The target is a GAF domain-containing protein from Isosphaeraceae.

Target sequence: MSHENGRAAGDHVEALRRLLDARAAGLWYVRGDRLELAAFAPAPDMPGDVALRFRDAVRRVGLDRADLGVVKAVAERSAAVSVAGKLPVEVGSGYWLRAFGAERSVAVPLLDPEGRIRAVLSAALPTLGPPDDEQVVDTIRLHGID

Starting minibinder sequence: MSEREELREILREIKEIMLEILEIIFKETRKAHEAGDEEGLRVLDEMSKVMKELMKENMRIARQ

Co-folded model of the target and the binder:
Amino acid sequence: MSHENGRAAGDHVEALRRLLDARAAGLWYVRGDRLELAAFAPAPDMPGDVALRFRDAVRRVGLDRADLGVVKAVAERSAAVSVAGKLPVEVGSGYWLRAFGAERSVAVPLLDPEGRIRAVLSAALPTLGPPDDEQVVDTIRLHGID
Amino acid sequence: MSEREELREILREIKEIMLEILEIIFKETRKAHEAGDEEGLRVLDEMSKVMKELMKENMRIARQ
Repeated sequence: MSHENGRAAGDHVEALRRLLDARAAGLWYVRGDRLELAAFAPAPDMPGDVALRFRDAVRRVGLDRADLGVVKAVAERSAAVSVAGKLPVEVGSGYWLRAFGAERSVAVPLLDPEGRIRAVLSAALPTLGPPDDEQVVDTIRLHGID
Repeated sequence: MSEREELREILREIKEIMLEILEIIFKETRKAHEAGDEEGLRVLDEMSKVMKELMKENMRIARQ
């Protein structure tokens, strides 16, 4: 992977985080049977150890990890909303949302012209709304068009 | 530059403007919510619905 691809993805994800005033945002590419983290942008006040542990935990994620919203988005072929208060506290998205100080996340699959899911773009938000889930989905989808 | 390429550039510029407007709407919505400003929330909700329809149309045209 070239340095230009990594930097461009990082800027793109940071721009999304700022747009939504999110606790964190991330971009994963679909690679075979896994999602591979391309970029992760934590809020400036995110504890460094939380950001590091998350990157390590989700650098490569099997598509069998149904406890993660980005995997659910791929499996369902649609936006996946995860609400911290409705999820287990010990594993998966429930754990990470709480570690981020986020109440929800929205993960949106990005499709190529043939309808194949090539990537997932996600943001973790500090409140359940406003903006509502549908507005966040639409924003992420529009931001991901390129 | 072809007419198709000019259209795509125009749609990209419109997308950037839409994102700027959405950022403003989101900021003002959070402020109205924190202040309990029910009239402001109603107006901002209407603006959000209009922006959503514009974003959908922009995406539809871009796929042509």

All structures here are computer models, and all effects on binding are predicted from them rather than measured.

## Thr29Leu and Ala62Leu

What happens when the starting binder takes Thr29Leu in helix 1 and Ala62Leu in helix 2? Predicted binding is improved, and this variant becomes the incumbent. Leu29 rests on target Pro130 as threonine did, and its larger, nonpolar side chain may cover the ring better. Position 62 has no lasting target contact either way, though the pair's effects cannot be separated. Meanwhile, binder Asp45 now lies near the like-charged target Asp132.

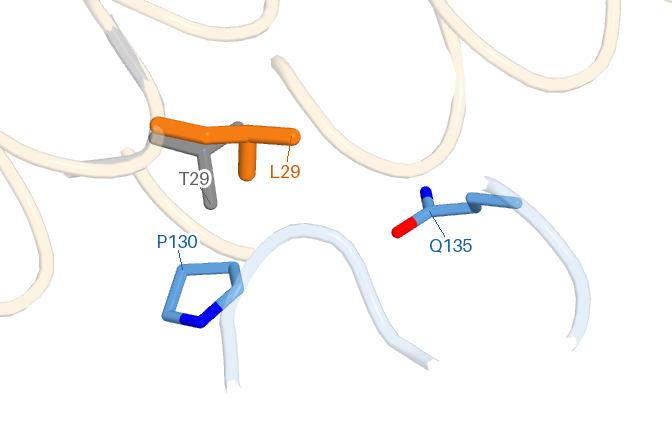
Thr29Leu near target Pro130 and Gln135, with the old side chain gray, the new one orange and target residues blue. Throughout, dashed lines are the polar contacts of just the one model drawn; the text goes by what most predictions agree on, which may be fewer bonds.

## Glu23Gln and Asp45Asn

How does the binder fare with two acids turned into amides, Glu23Gln and Asp45Asn? It is expected to be a stronger binder, and both substitutions are kept. Gln23 still touches target Leu19 and, unlike glutamate, can donate a hydrogen bond, which it does to the backbone of target Arg18. Asn45 preserves a hydrogen bond to target Gln135 while removing the likely repulsion from Asp132. Binder Lys15 and Leu19 also reach target His143. Either substitution could be responsible.

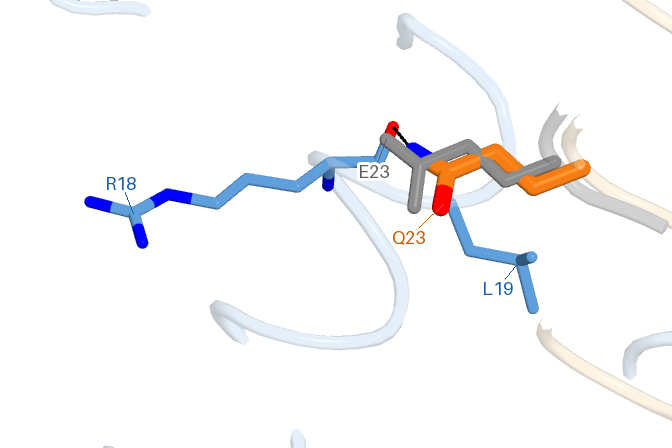
Glu23Gln beside target Arg18 and Leu19.

## Lys15Arg

Can Lys15Arg swap one positive side chain for another in helix 1? The swap is predicted to be harmful and is dropped. Lysine lies against target Leu142, His143 and Ile145, hydrogen bonding to the backbone of each. Arginine retains only the bond to Leu142, and binder Leu19 and Phe26 lose contacts too. The broader tip may fit this site less well.

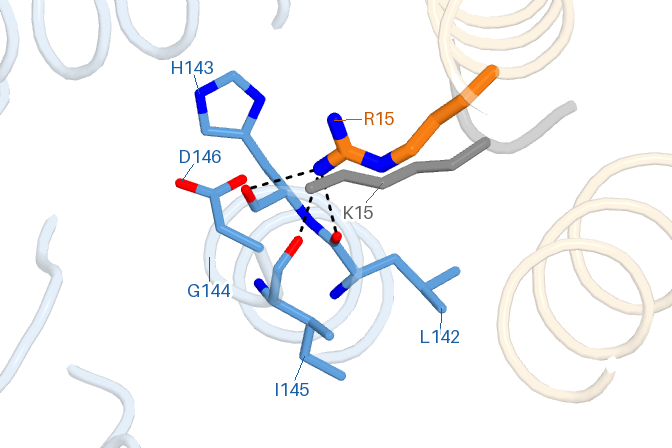
Lys15Arg with the target stretch from Leu142 to Asp146.

## Leu29Val

What does the smaller side chain of Leu29Val do? Predicted binding is sharply reduced, so leucine stays. Valine still meets target Pro130, but binder Lys15 loses contacts with target Leu142 and His143. Short, beta-branched and less suited to a helix, valine resembles the original threonine, which suggests that leucine's reach or helix preference matters.

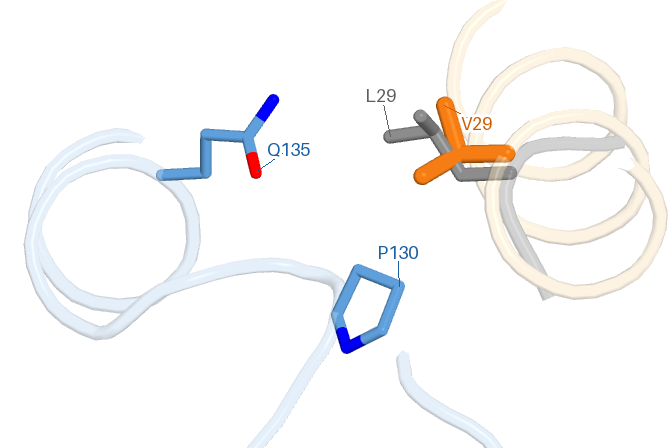
Leu29Val near target Pro130 and Gln135.

## Met55Ala

What follows from trimming a helix 2 side chain with Met55Ala? The variant ranks higher and becomes the incumbent. Methionine touches target Asp138 and Leu142, whereas alanine touches only Leu142, and binder Lys15 gives up contacts with Leu142 and His143. These losses do not explain the gain, although a small residue might let the helix settle more comfortably.

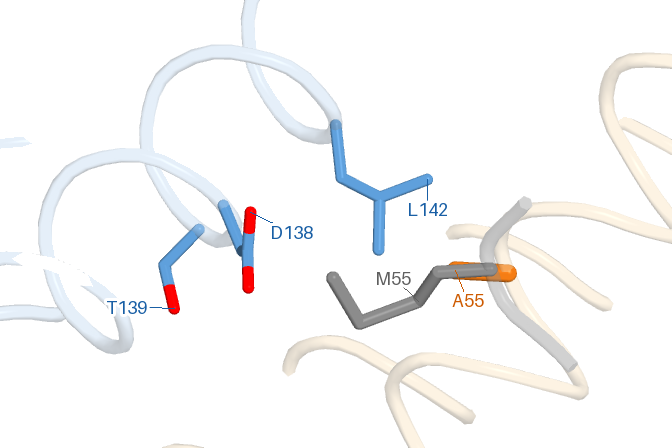
Met55Ala facing target Asp138, Thr139 and Leu142.

## Phe26Trp and Leu62Phe

How do the aromatic substitutions Phe26Trp and Leu62Phe fare? Together they are predicted to be strongly deleterious, and neither is kept. Phe26, in helix 1, nestles among target Leu20, Pro131, Gln135 and Thr139. Tryptophan trades Gln135 for Val136, while Phe62 gains a contact with target Ile145. The double ring may be too bulky for its site, but Phe62 cannot be cleared of blame.

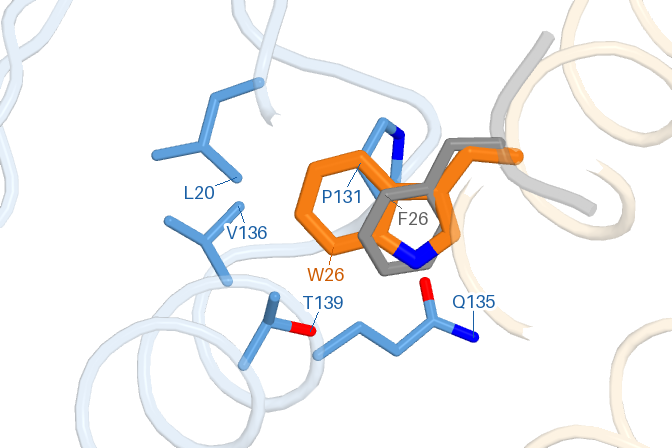
Phe26Trp among target Leu20, Pro131, Gln135, Val136 and Thr139.

## Met18Ile and Glu53Lys

What comes of Met18Ile in helix 1 with Glu53Lys in helix 2? The pair is predicted to be beneficial and joins the incumbent. Methionine only grazes target Leu142, while isoleucine sits firmly against it, plausibly making a better hydrophobic fit. Position 53 stays off the interface, though its charge reversal could contribute indirectly.

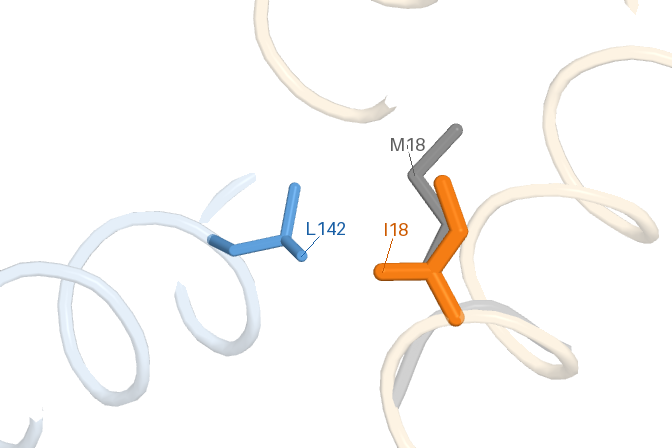
Met18Ile beside target Leu142.

## Gln23Asn and Lys52Gly

What if two side chains are cut back, with Gln23Asn and Lys52Gly? This variant is expected to be a weaker binder and is set aside. Asn23 shifts its backbone hydrogen bond from target Arg18 to Leu19. Gly52, in helix 2, forfeits lysine's salt bridges to target Glu134 and Asp138 and may loosen the helix. That seems the likelier cost, but it is not tested alone. Binder Met59 picks up a contact with target Arg141.

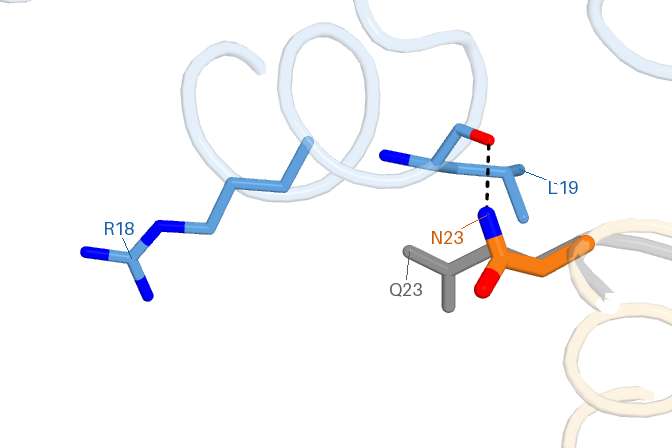
Gln23Asn beside target Arg18 and Leu19.

## Gln23Arg and Phe26Leu

How does the binder respond to Gln23Arg with Phe26Leu? It ranks far lower, and the incumbent stands. Arg23 leans on target Arg18 and Leu19 without glutamine's hydrogen bond, and Leu26 holds only Pro131 of the ring's former partners. Both losses probably matter, and a new salt bridge from binder Arg30 to target Asp21 does not make up for them.

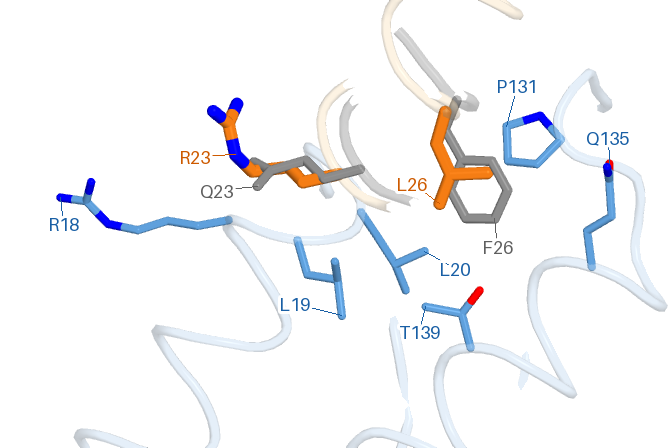
Phe26Leu and Gln23Arg with target Arg18, Leu19, Leu20, Pro131, Gln135 and Thr139.

## Glu6Ile and Ile17Glu

Do Glu6Ile and Ile17Glu, both in helix 1, make a difference? Predicted binding is essentially unchanged, and they are not adopted. Neither position engages the target before or after, which probably explains why exchanging charged and hydrophobic residues matters so little.

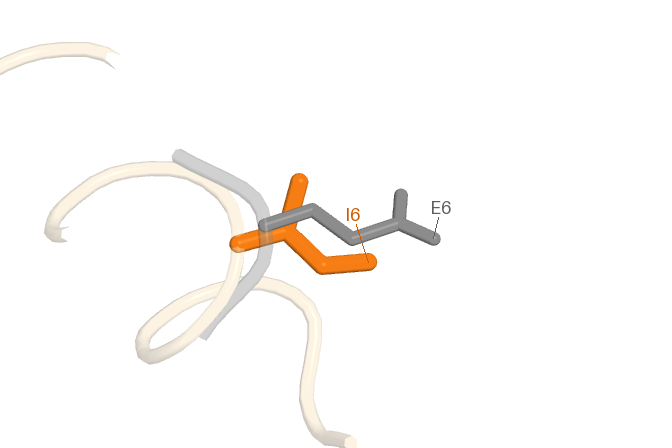
Glu6Ile, with no target residue close enough to draw.

## Glu9Ala

What is the effect of removing a helix 1 charge with Glu9Ala? It is predicted to be neutral, and Glu9 stays. Neither side chain holds a contact with the target, and alanine suits a helix well.

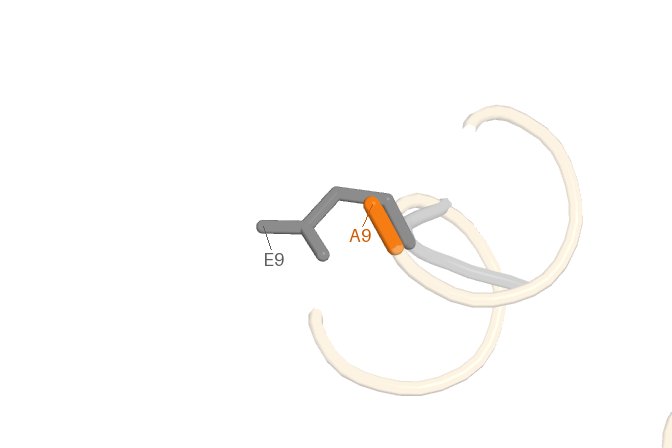
Glu9Ala, with no target residue nearby.

## Lys15Arg and Ile18Glu

Where does Lys15Arg lead when paired with Ile18Glu? Predicted binding is reduced, so both are discarded. Arginine keeps lysine's contact with target Leu142 and backbone bond to Ile145, adding a bond to the Leu142 backbone and a salt bridge to Asp146. However, Glu18 scarcely reaches Leu142, and binder Met59 loses hold of it. A charge probably suits that hydrophobic spot poorly, though arginine, unfavorable alone earlier, may share the blame.

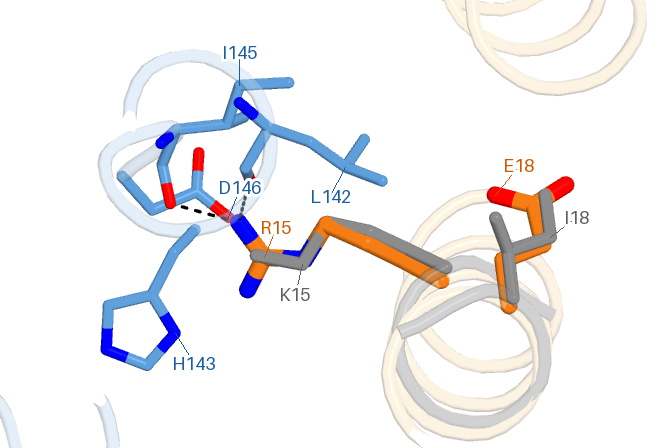
Lys15Arg and Ile18Glu near target Leu142, His143, Ile145 and Asp146.

## Arg8Lys

Does Arg8Lys, early in helix 1, alter anything? The variant ranks about level with the incumbent, which is retained. The positive charge is conserved, and neither residue has a stable partner on the target.

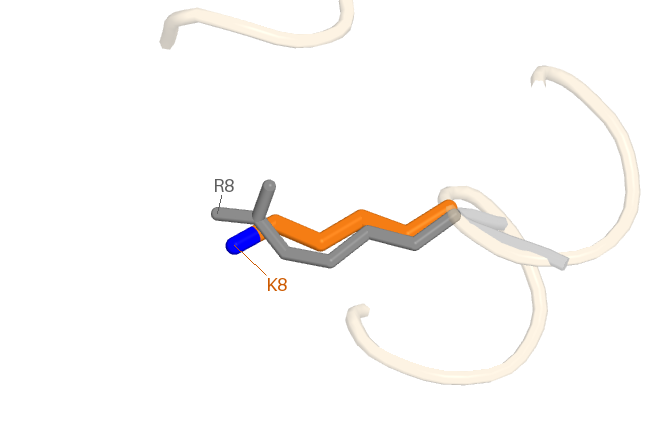
Arg8Lys, with no target residue within drawing range.

## Gln23Tyr and Phe26Val

What results from Gln23Tyr together with Phe26Val? A much weaker binder is expected, and the pair is rejected. Tyr23 lies against target Arg18 and Leu19 but lacks the backbone hydrogen bond, and Val26 reaches only Pro131. Binder Leu29 gains target Pro131 and binder Arg30 pairs with target Asp21, apparently too little to compensate. The pattern echoes Gln23Arg with Phe26Leu, again without separating the positions.

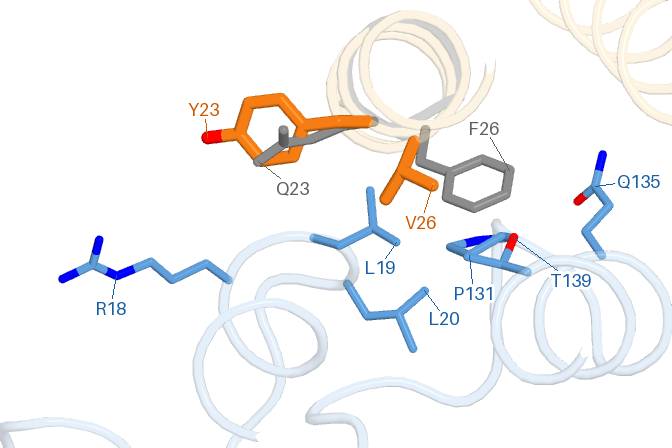
Phe26Val and Gln23Tyr with target Arg18, Leu19, Leu20, Pro131, Gln135 and Thr139.

## Ser48Ala and Leu54Pro

How does helix 2 take Ser48Ala and Leu54Pro? The pair is predicted to be harmless but is not carried forward. Ala48 loses serine's hydrogen bond to target Gln135, and position 54 remains clear of the target. Binder Lys52 packs less against target Asp138, while new contacts form with target Arg141 and Ile145. Proline usually disrupts helices, so this tolerance deserves caution.

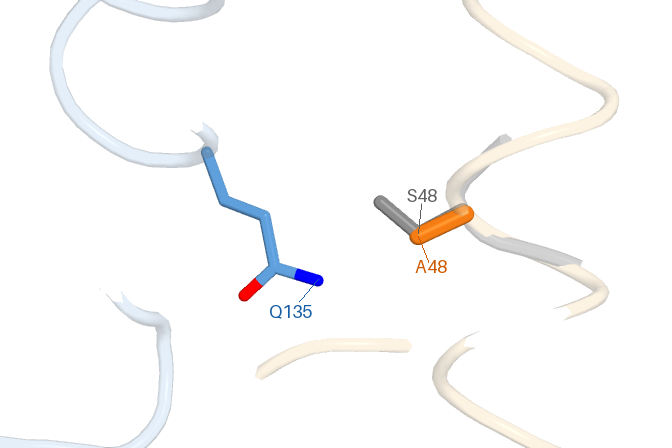
Ser48Ala beside target Gln135.

## Ser48Ala

What does Ser48Ala do by itself? Predicted binding is about the same, and serine stays. Alanine merely brushes target Gln135, so the lost hydrogen bond appears dispensable, perhaps because binder Asn45 also bonds to that residue.

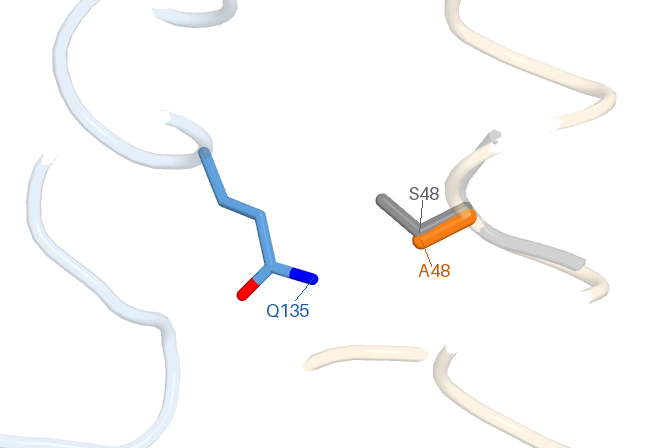
Ser48Ala on its own, next to target Gln135.

## Phe26Tyr and Met59Tyr

What do two tyrosines, Phe26Tyr and Met59Tyr, bring? They are predicted to be neutral overall and are not kept. Tyr26 preserves phenylalanine's contacts and adds hydrogen bonds to target Thr139 and the Gln135 backbone. Tyr59, in helix 2, retains target Ile145 but loses Leu142. A gain and a loss may cancel, or both may be small.

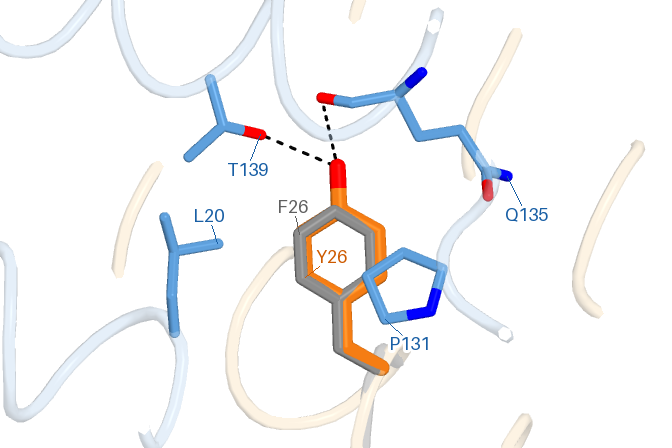
Phe26Tyr among target Leu20, Pro131, Gln135 and Thr139.

## The best design

The best design carries Met18Ile, Glu23Gln, Thr29Leu, Asp45Asn, Glu53Lys, Met55Ala and Ala62Leu. It ranks far above the start, and its interface is predicted with confidence.

Final sequence: MSEREELREILREIKEIILEILQIIFKELRKAHEAGDEEGLRVLNEMSKVMKKLAKENMRILRQ

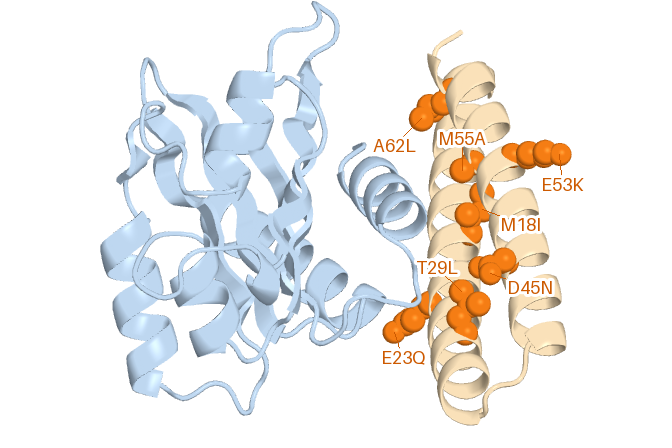
The final complex, with the target pale blue, the binder pale orange and side chains that differ from the start as orange spheres.

## What this target wants

The predictions favor hydrophobic cover on two target patches. On one, a single aromatic ring at binder position 26 spans Leu20, Pro131, Gln135 and Thr139, while binder Leu29 and His33 cover Pro130. On the other, binder Ile18, Leu19, Met59 and a small Ala55 gather around target Leu142.

For polar contacts, they favor binder Lys15 and Gln23 bonding to the target backbone, neutral Asn45 near target Gln135 and Asp132, and Lys52 facing target Glu134 and Asp138. The hydroxyl of binder Ser48 seems optional, and positions 6, 8, 9 and 17 tolerate the changes tried.

The clearest things to avoid in the binder are valine at 29 and arginine at 15, each unfavorable alone. On evidence from paired substitutions only, the predictions also disfavor tryptophan or aliphatic residues at 26, replacing glutamine at 23, an acid at 18 or 45, and glycine at 52.